Scientist: Which surface does this minibinder cover? Its target is a resolvase HTH domain-containing protein from an unclassified Mortierella.

Target: MKATPTATVDEAVQLLQQGLSTRQTAERLNISAATASRILATHKDSMPPDHKVNKGGRPRKIPPEAVDNLRNNVELGLVTSLDQAKCEFDKAAQGGNVSMATVKRRLKEAGVRVDK

Starting binder: MLPMAMKLLPIIDDLRRRIRRIGDRRLLMSIIMLRDDVMMLMDDVMSGRMSEMDGDHRFNRYVRRFKYIRRRVEALESQ

Co-folded model of the target and the binder:
């Protein structure tokens, strides 16, 4: 049995703190995914928070994660129109078609402004 | 997601220049790795090796990683 070097463990923690997944970390450091997962578990309290996960209730047509993703993309200027926002919501929604009224309502609820 | 990835690359490059001015080697490696990941994602989707849905999920994680790095840069710039 060979222990993972301390320097590699430190690098893995840094990558995980920067937001890399355990798989991405394993690939970057040439270690097993199991090793990266163990390192994450050991240092979980030092990690940035993950996405919130909706644990219950009937799924909304547009998942809350999709609204959060769109907020980030609008903030960075990657999404600039309501048509683009609808396209992104259509891809995330079960059923694949979200009315423009629903798009506008979900954006208003989230405080997201999109220039037409 | 390809149009959004195309727009993100110059934004990443701007943050990379800011990191180089700061001189933080760990953040520099982080942003370089992010840029490479975005480039590989674009190639995987364009080549058909990855579905558009899987590509969208991965891209959204990369945007979150970008924002995390940017927050750390901003903290250093305000010292």
């Amino acid at each position: 049995m060979k222990a993972t070097p301390t320097a590699t463990v430190d690098e893995a923690v840094q990558l995980l703190q920067q937001g890399l997944s355990t798989r991405q970390t394993a690939e970057r450091l040439n270690i097993s995914a199991a090793t990266a997962s163990r390192i994450l578990a050991t240092h979980k309290d030092s990690m940035p928070p993950d996405h919130k996960v909706n644990k219950g209730g009937r799924p909304r047509k547009i998942p809350p994660e999709a609204v959060d993703n769109l907020r980030n993309n609008v903030e960075l200027g990657l999404v600039t129109s309501l048509d683009q926002a609808k396209c992104e919501f259509d891809k995330a929604a079960q059923g694949g078609n979200v009315s423009m009224a629903t798009v506008k309502r979900r954006l208003k609820e989230a405080g997201v402004r999109v220039d037409k | 997601m390809l149009p959004m990835a195309m727009k993100l690359l110059p934004i990443i490059d701007d943050l990379r220049r800011r990191i180089r001015r700061i001189g933080d080697r760990r953040l520099l490696m982080s942003i370089i790795m992010l840029r490479d990941d975005v480039m590989m994602l674009m190639d995987d989707v364009m080549s058909g090796r990855m579905s558009e849905m899987d590509g969208d999920h991965r891209f959204n994680r990369y945007v979150r990683r970008f924002k995390y790095i940017r927050r750390r840069v901003e903290a250093l710039e305000s010292q």

Colleague: A mostly helical surface, including target Asn69, Asn72, Glu75 and Leu76, the loop residue Leu78, and a second patch around Gln17. All structures and outcomes here are computed, with nothing measured in a lab.

Scientist: In the first trial, do the binder swaps arginine 26 to glutamate and serine 30 to alanine help?

Colleague: No, predicted binding is about the same. Contacts with target Gln14 and Gln18 disappear as the pose shifts, suggesting they are dispensable. The starting binder remains our working design.

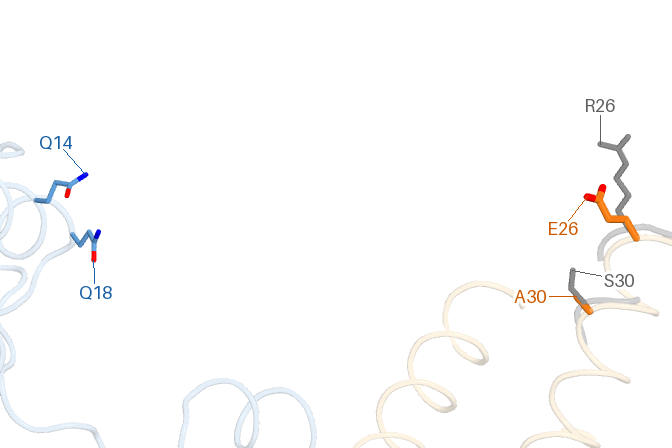
Arginine 26 to glutamate and serine 30 to alanine appear beside target Gln14 and Gln18, with old side chains gray, new ones orange and target residues blue. Throughout, dashed lines are the polar contacts of just the one model drawn; the text counts only contacts that most of the models share.

Scientist: How would methionine 1 to phenylalanine and arginine 72 to histidine change the interaction?

Colleague: They are predicted to weaken it. Binder position 1 only grazes target Lys91 either way, and position 72 has no stable partner, so the contacts don't explain it.

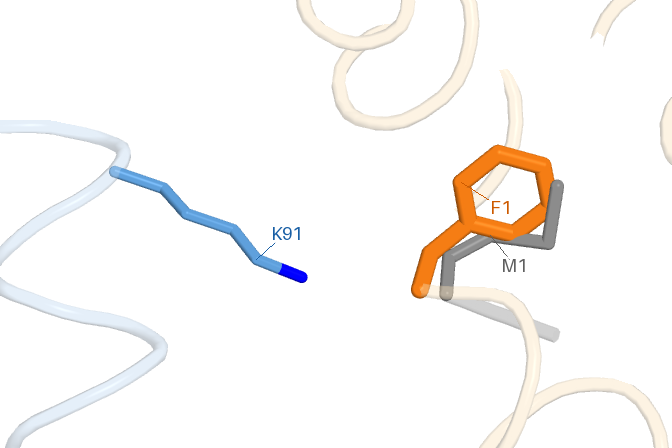
Methionine 1 to phenylalanine appears beside target Lys91.

Scientist: Methionine 4 to tryptophan with phenylalanine 59 to glutamine: keep or toss?

Colleague: Toss; predicted binding is far worse, with no reliable pose. Both original side chains rest against target Leu78. Extra bulk at one position or polarity at the other could spoil that hydrophobic cluster.

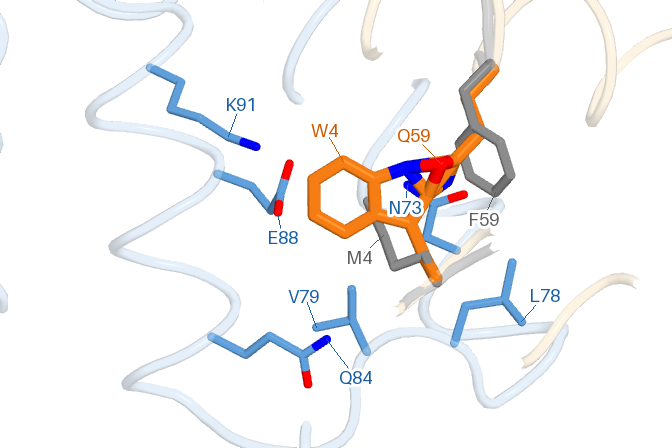
Methionine 4 to tryptophan and phenylalanine 59 to glutamine are overlaid on the earlier pose near target Asn73, Leu78 and Glu88.

Scientist: Could phenylalanine 59 to leucine and arginine 70 to glutamine boost binding?

Colleague: No, modelled binding drops. The smaller leucine loses target Leu78, and the neutral glutamine gives up a salt bridge to target Glu75. Either loss could be responsible.

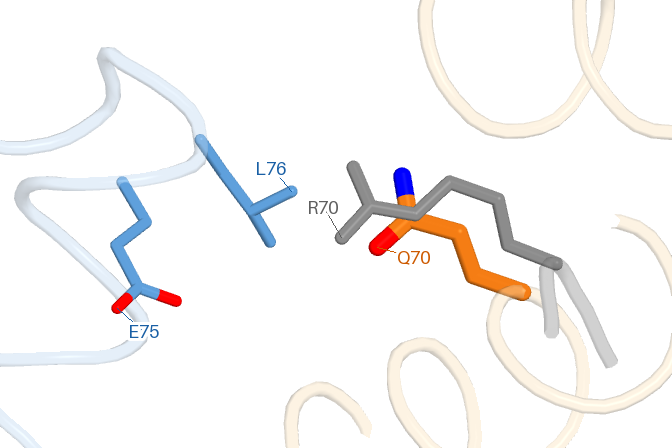
Arginine 70 to glutamine appears beside target Glu75 and Leu76.

Scientist: Is binding lost with aspartate 37 to alanine and aspartate 56 to asparagine?

Colleague: No, it is predicted to hold. Salt bridges to target Arg28 and Lys91 go, but so does a likely repulsion from target Glu88, and binder Asn60 gains a hydrogen bond to target Asn73. These changes may cancel.

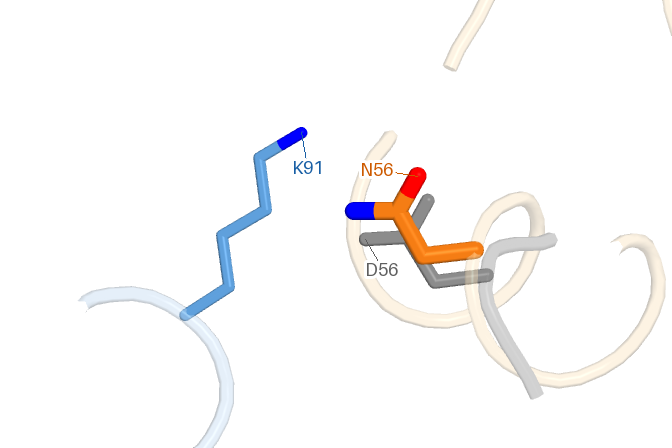
Aspartate 56 to asparagine appears beside target Lys91.

Scientist: Methionine 33 to aspartate with lysine 67 to methionine: tighter, looser or the same?

Colleague: About the same, as computed. Binder Met67 trades lysine's polar bonds to target Asn72 and Glu75 for packing against Asn72 and Leu76, while binder position 33 loses target Leu15 and Arg28.

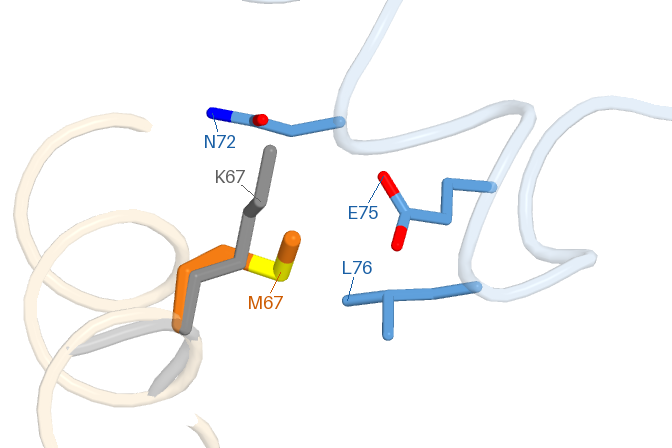
Lysine 67 to methionine appears near target Asn72, Glu75 and Leu76, with the old binder overlaid on the new pose.

Scientist: Are methionine 4 to phenylalanine and asparagine 60 to arginine beneficial?

Colleague: No, they are predicted to be very detrimental, leaving no dependable pose. Binder Met4 lay against target Asn73, Leu78 and Glu88, and binder Asn60 against target Asn69. A rigid ring or long charged chain may not fit there.

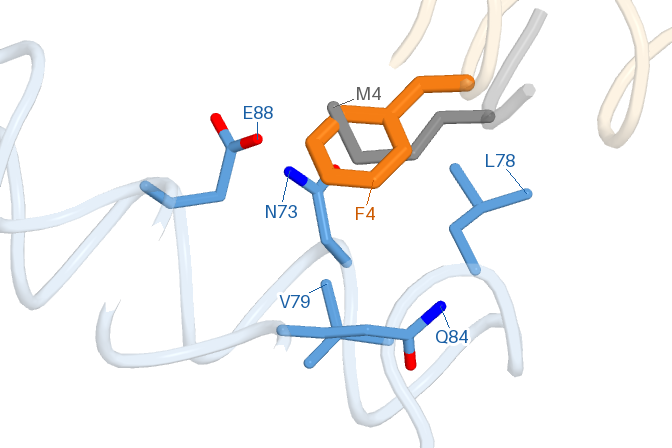
Methionine 4 to phenylalanine appears near target Asn73, Leu78 and Glu88.

Scientist: What would leucine 8 to tyrosine and lysine 67 to arginine do?

Colleague: Weaken predicted binding. Tyrosine adds hydrogen bonds to target Asn72 and Asn73, but the binder shifts and loses its salt bridges to target Glu75 and Lys91. New contacts may not repay what they displace.

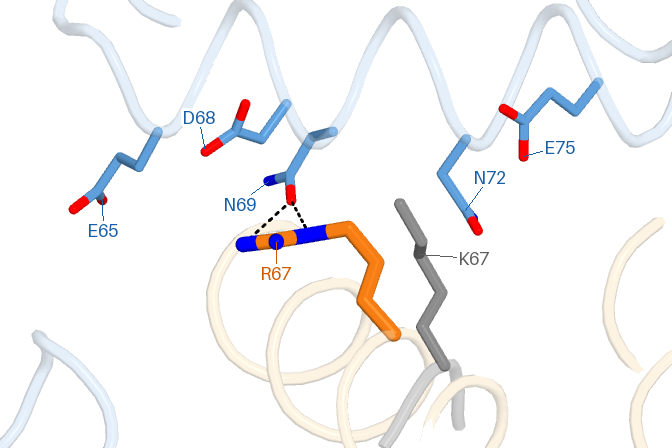
Lysine 67 to arginine appears near target Asp68, Asn69, Asn72 and Glu75.

Scientist: Keep or toss serine 30 to asparagine with tyrosine 62 to tryptophan?

Colleague: Either, since predicted binding hardly moves; the working design stays. The hydrogen bond to target Gln18 and a glancing contact with target Gln24 vanish, so both look peripheral.

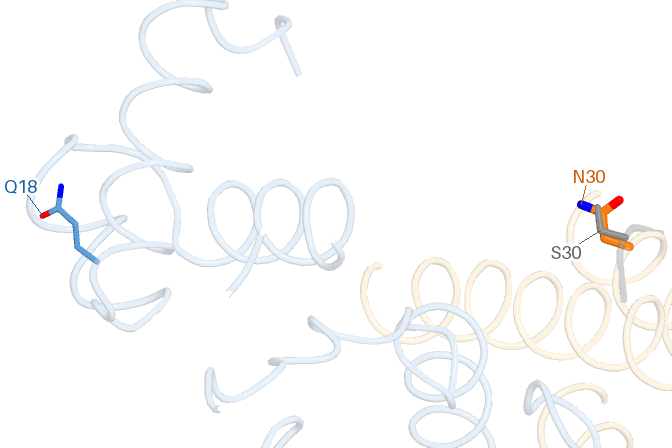
Serine 30 to asparagine appears beside target Gln18.

Scientist: Could aspartate 54 to arginine with lysine 67 to methionine strengthen binding?

Colleague: Yes, predicted binding improves, and this becomes the working design. Binder Met67 again lies against target Asn72 and Leu76, a reasonable place for a flexible nonpolar chain. Binder position 54 has no stable contact before or after. Its charge reversal may act at a distance, or the earlier swap at 33 may have masked a benefit from methionine.

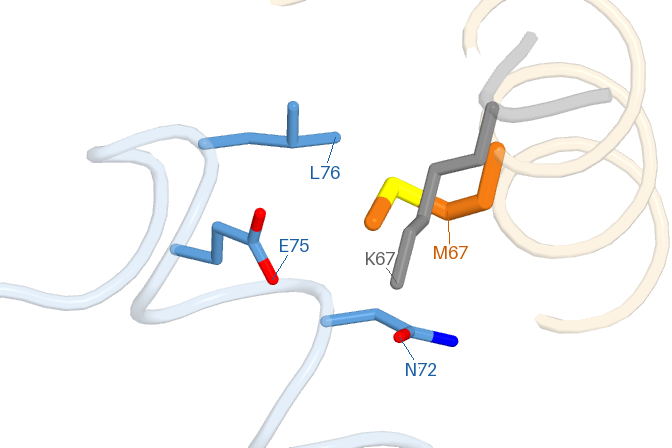
Lysine 67 to methionine appears beside target Asn72, Glu75 and Leu76.

Scientist: Is binding lost with valine 63 to leucine and arginine 70 to histidine?

Colleague: Yes, it falls sharply in the prediction, and the pose becomes uncertain. Leucine may crowd target Asn72, where valine fitted, while the shorter, mostly neutral histidine is ill suited to bridging to target Glu75.

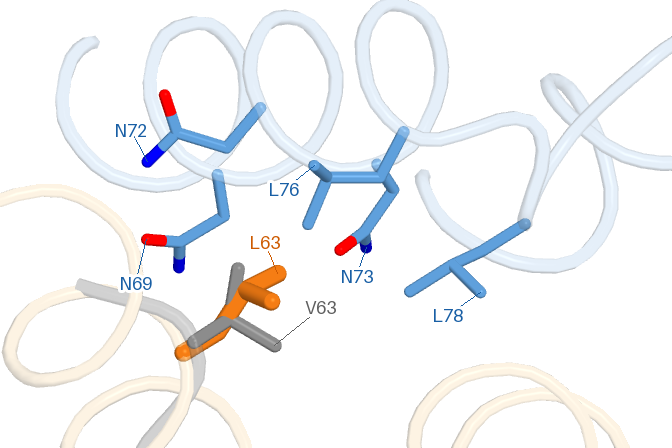
Valine 63 to leucine is overlaid on the earlier pose near target Asn72, Asn73 and Leu76.

Scientist: What is the verdict on aspartate 56 to tryptophan and valine 63 to tyrosine?

Colleague: Far looser, as modelled, without a trustworthy pose. Tryptophan cannot keep the salt bridge to target Lys91, and tyrosine probably needs more room than valine had beside target Asn72.

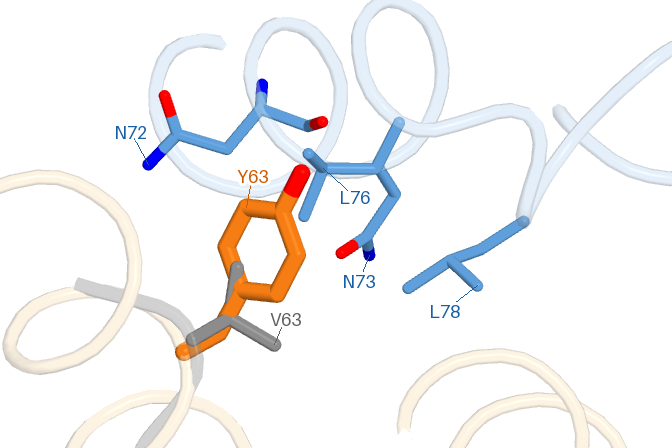
Valine 63 to tyrosine is overlaid on the earlier pose near target Asn72, Leu76 and Leu78.

Scientist: Do lysine 7 to phenylalanine and valine 63 to glutamine help engage the target?

Colleague: No, predicted binding is much worse, and the placement is unresolved. Binder Lys7 only brushed target Gly77 and Leu78. Every larger replacement for binder Val63 has fared badly, suggesting a tight space, though each came with another swap.

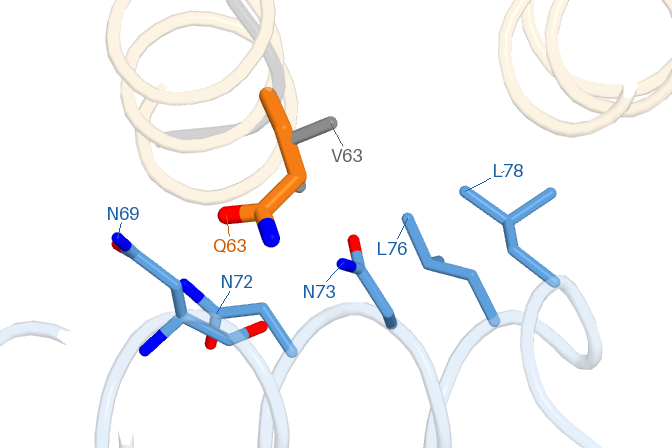
Valine 63 to glutamine is overlaid on the earlier pose near target Asn69, Asn72 and Asn73.

Scientist: How would methionine 4 to asparagine and arginine 64 to glutamate affect binding?

Colleague: They are expected to weaken it greatly. Asparagine keeps target Leu78 but loses Glu88. Binder Arg64 had a salt bridge to target Glu65 and a hydrogen bond to target Asn69; glutamate loses both and may be repelled.

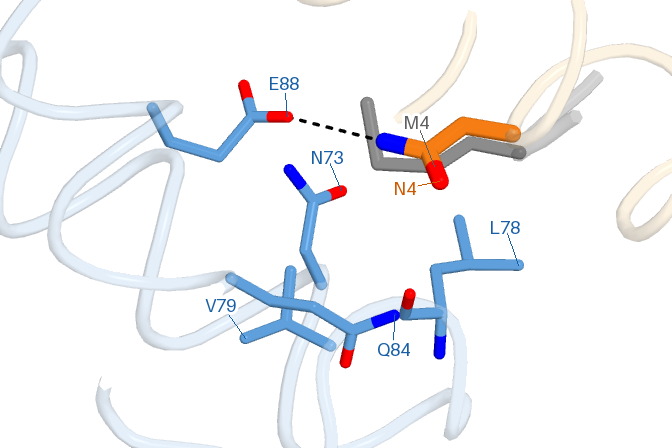
Methionine 4 to asparagine appears near target Leu78 and Glu88.

Scientist: Asparagine 60 to glutamine with arginine 64 to tryptophan: keep or toss?

Colleague: Keep; predicted binding improves, and both enter the working design. Binder Gln60 still meets target Asn69. In a shifted pose, binder Trp64 gives up the salt bridge but lies against target Ser46, Met47, Pro48, Pro49, Asp68 and Asn72, with a hydrogen bond to Asn69 and a backbone one to Gln17. Its broad ring plausibly fills the space between loop and helix, although this trial doesn't separate the swaps.

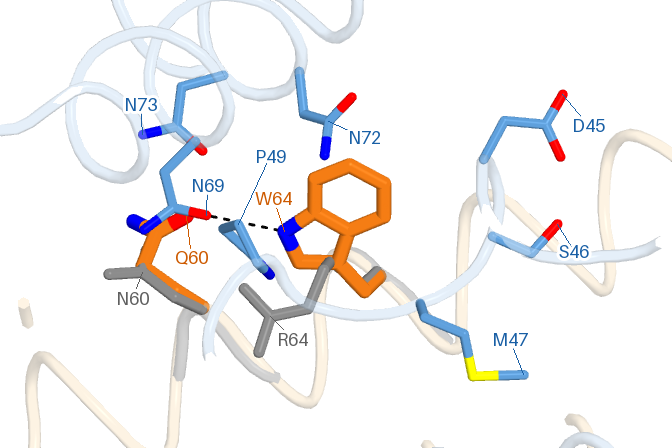
Arginine 64 to tryptophan and asparagine 60 to glutamine appear near target Ser46, Met47, Pro49 and Asn69, with the old binder overlaid on the new pose.

Scientist: Could arginine 70 to lysine and arginine 72 to leucine boost binding?

Colleague: No, it is predicted to stay level, so neither is carried forward. Lysine preserves the salt bridge to target Glu75, suggesting positive charge suffices. Binder positions 68 and 72 lose target Asp10 at little apparent cost.

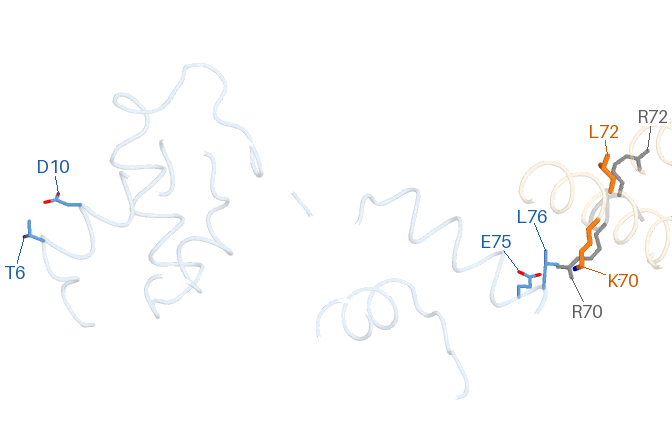
Arginine 70 to lysine and arginine 72 to leucine appear near target Glu75 and Asp10.

Scientist: Does binding suffer with arginine 26 to isoleucine and tryptophan 64 to leucine?

Colleague: Yes, computed binding declines. Leucine merely skims target Asn72, losing the ring's broad packing, and isoleucine loses target Ala7. Binder position 26 tolerated change earlier, so the missing tryptophan is the likelier cause.

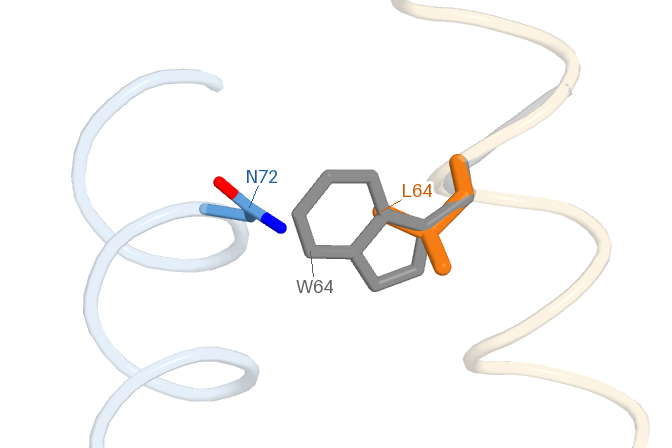
Tryptophan 64 to leucine appears near target Asn72, with the old binder overlaid on the new pose.

Scientist: Tighter, looser or the same with arginine 61 to tyrosine and arginine 71 to alanine?

Colleague: Looser, by prediction. Binder Arg61 touched target Pro48, paired with Asp50 and hydrogen-bonded to the Gln17 backbone. Binder Arg71 bonded to target Ser46 and the Asp45 backbone. Neither replacement holds a contact, so long hydrogen-bond donors seem useful here.

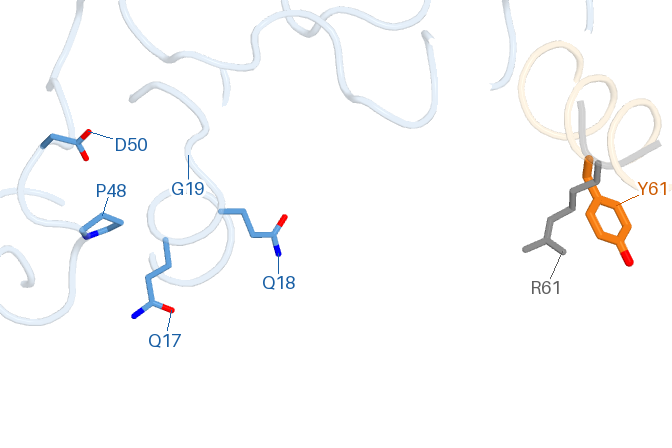
Arginine 61 to tyrosine appears near target Gln17, Pro48 and Asp50.

Scientist: Can leucine 27 to tyrosine with phenylalanine 66 to lysine be considered beneficial?

Colleague: No, predicted binding is far worse, and no convincing pose emerges. Binder Leu27 scarcely reached target Asp10, whereas binder Phe66 covered target Leu76. Putting a charge against that leucine is the more plausible problem.

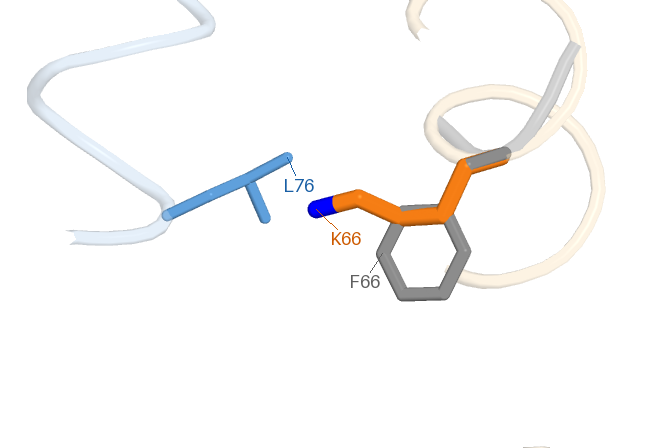
Phenylalanine 66 to lysine is overlaid on the earlier pose beside target Leu76.

Scientist: Which design comes out best?

Colleague: The one carrying aspartate 54 to arginine, asparagine 60 to glutamine, arginine 64 to tryptophan and lysine 67 to methionine. It is predicted to bind far better than the start, with a confidently modelled interface.

Final binder: MLPMAMKLLPIIDDLRRRIRRIGDRRLLMSIIMLRDDVMMLMDDVMSGRMSEMRGDHRFQRYVWRFMYIRRRVEALESQ

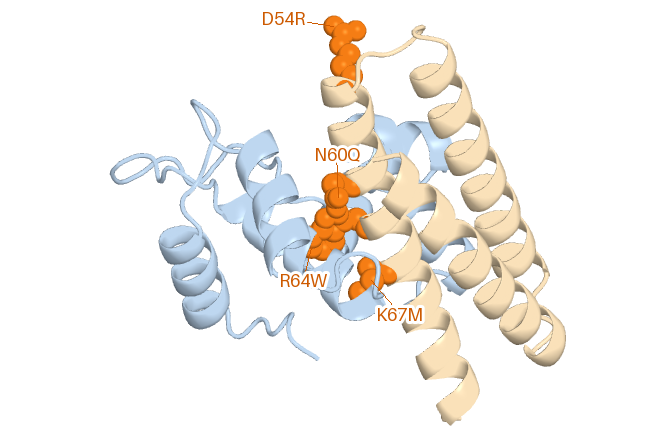
The final complex shows the target in pale blue and the binder in pale orange, with changed side chains as orange spheres.

Scientist: So what does this target want from a binder?

Colleague: The predictions favor an interface carried mainly by the binder's third helix, though paired swaps make individual roles inferences. They favor a broad aromatic at binder position 64 against the target's Pro48 loop, a small valine at 63 beside target Asn72, and glutamine at 60 against target Asn69. Nonpolar side chains suit the target's leucines: binder Met4 and Phe59 on Leu78, and binder Phe66 and Met67 on Leu76. Around these, they favor binder arginines at 61 and 71 and a positive charge at 70 facing target Glu75. They argue against enlarging binder position 63, putting rings at 4, shrinking 64, or making 4, 59 or 66 polar.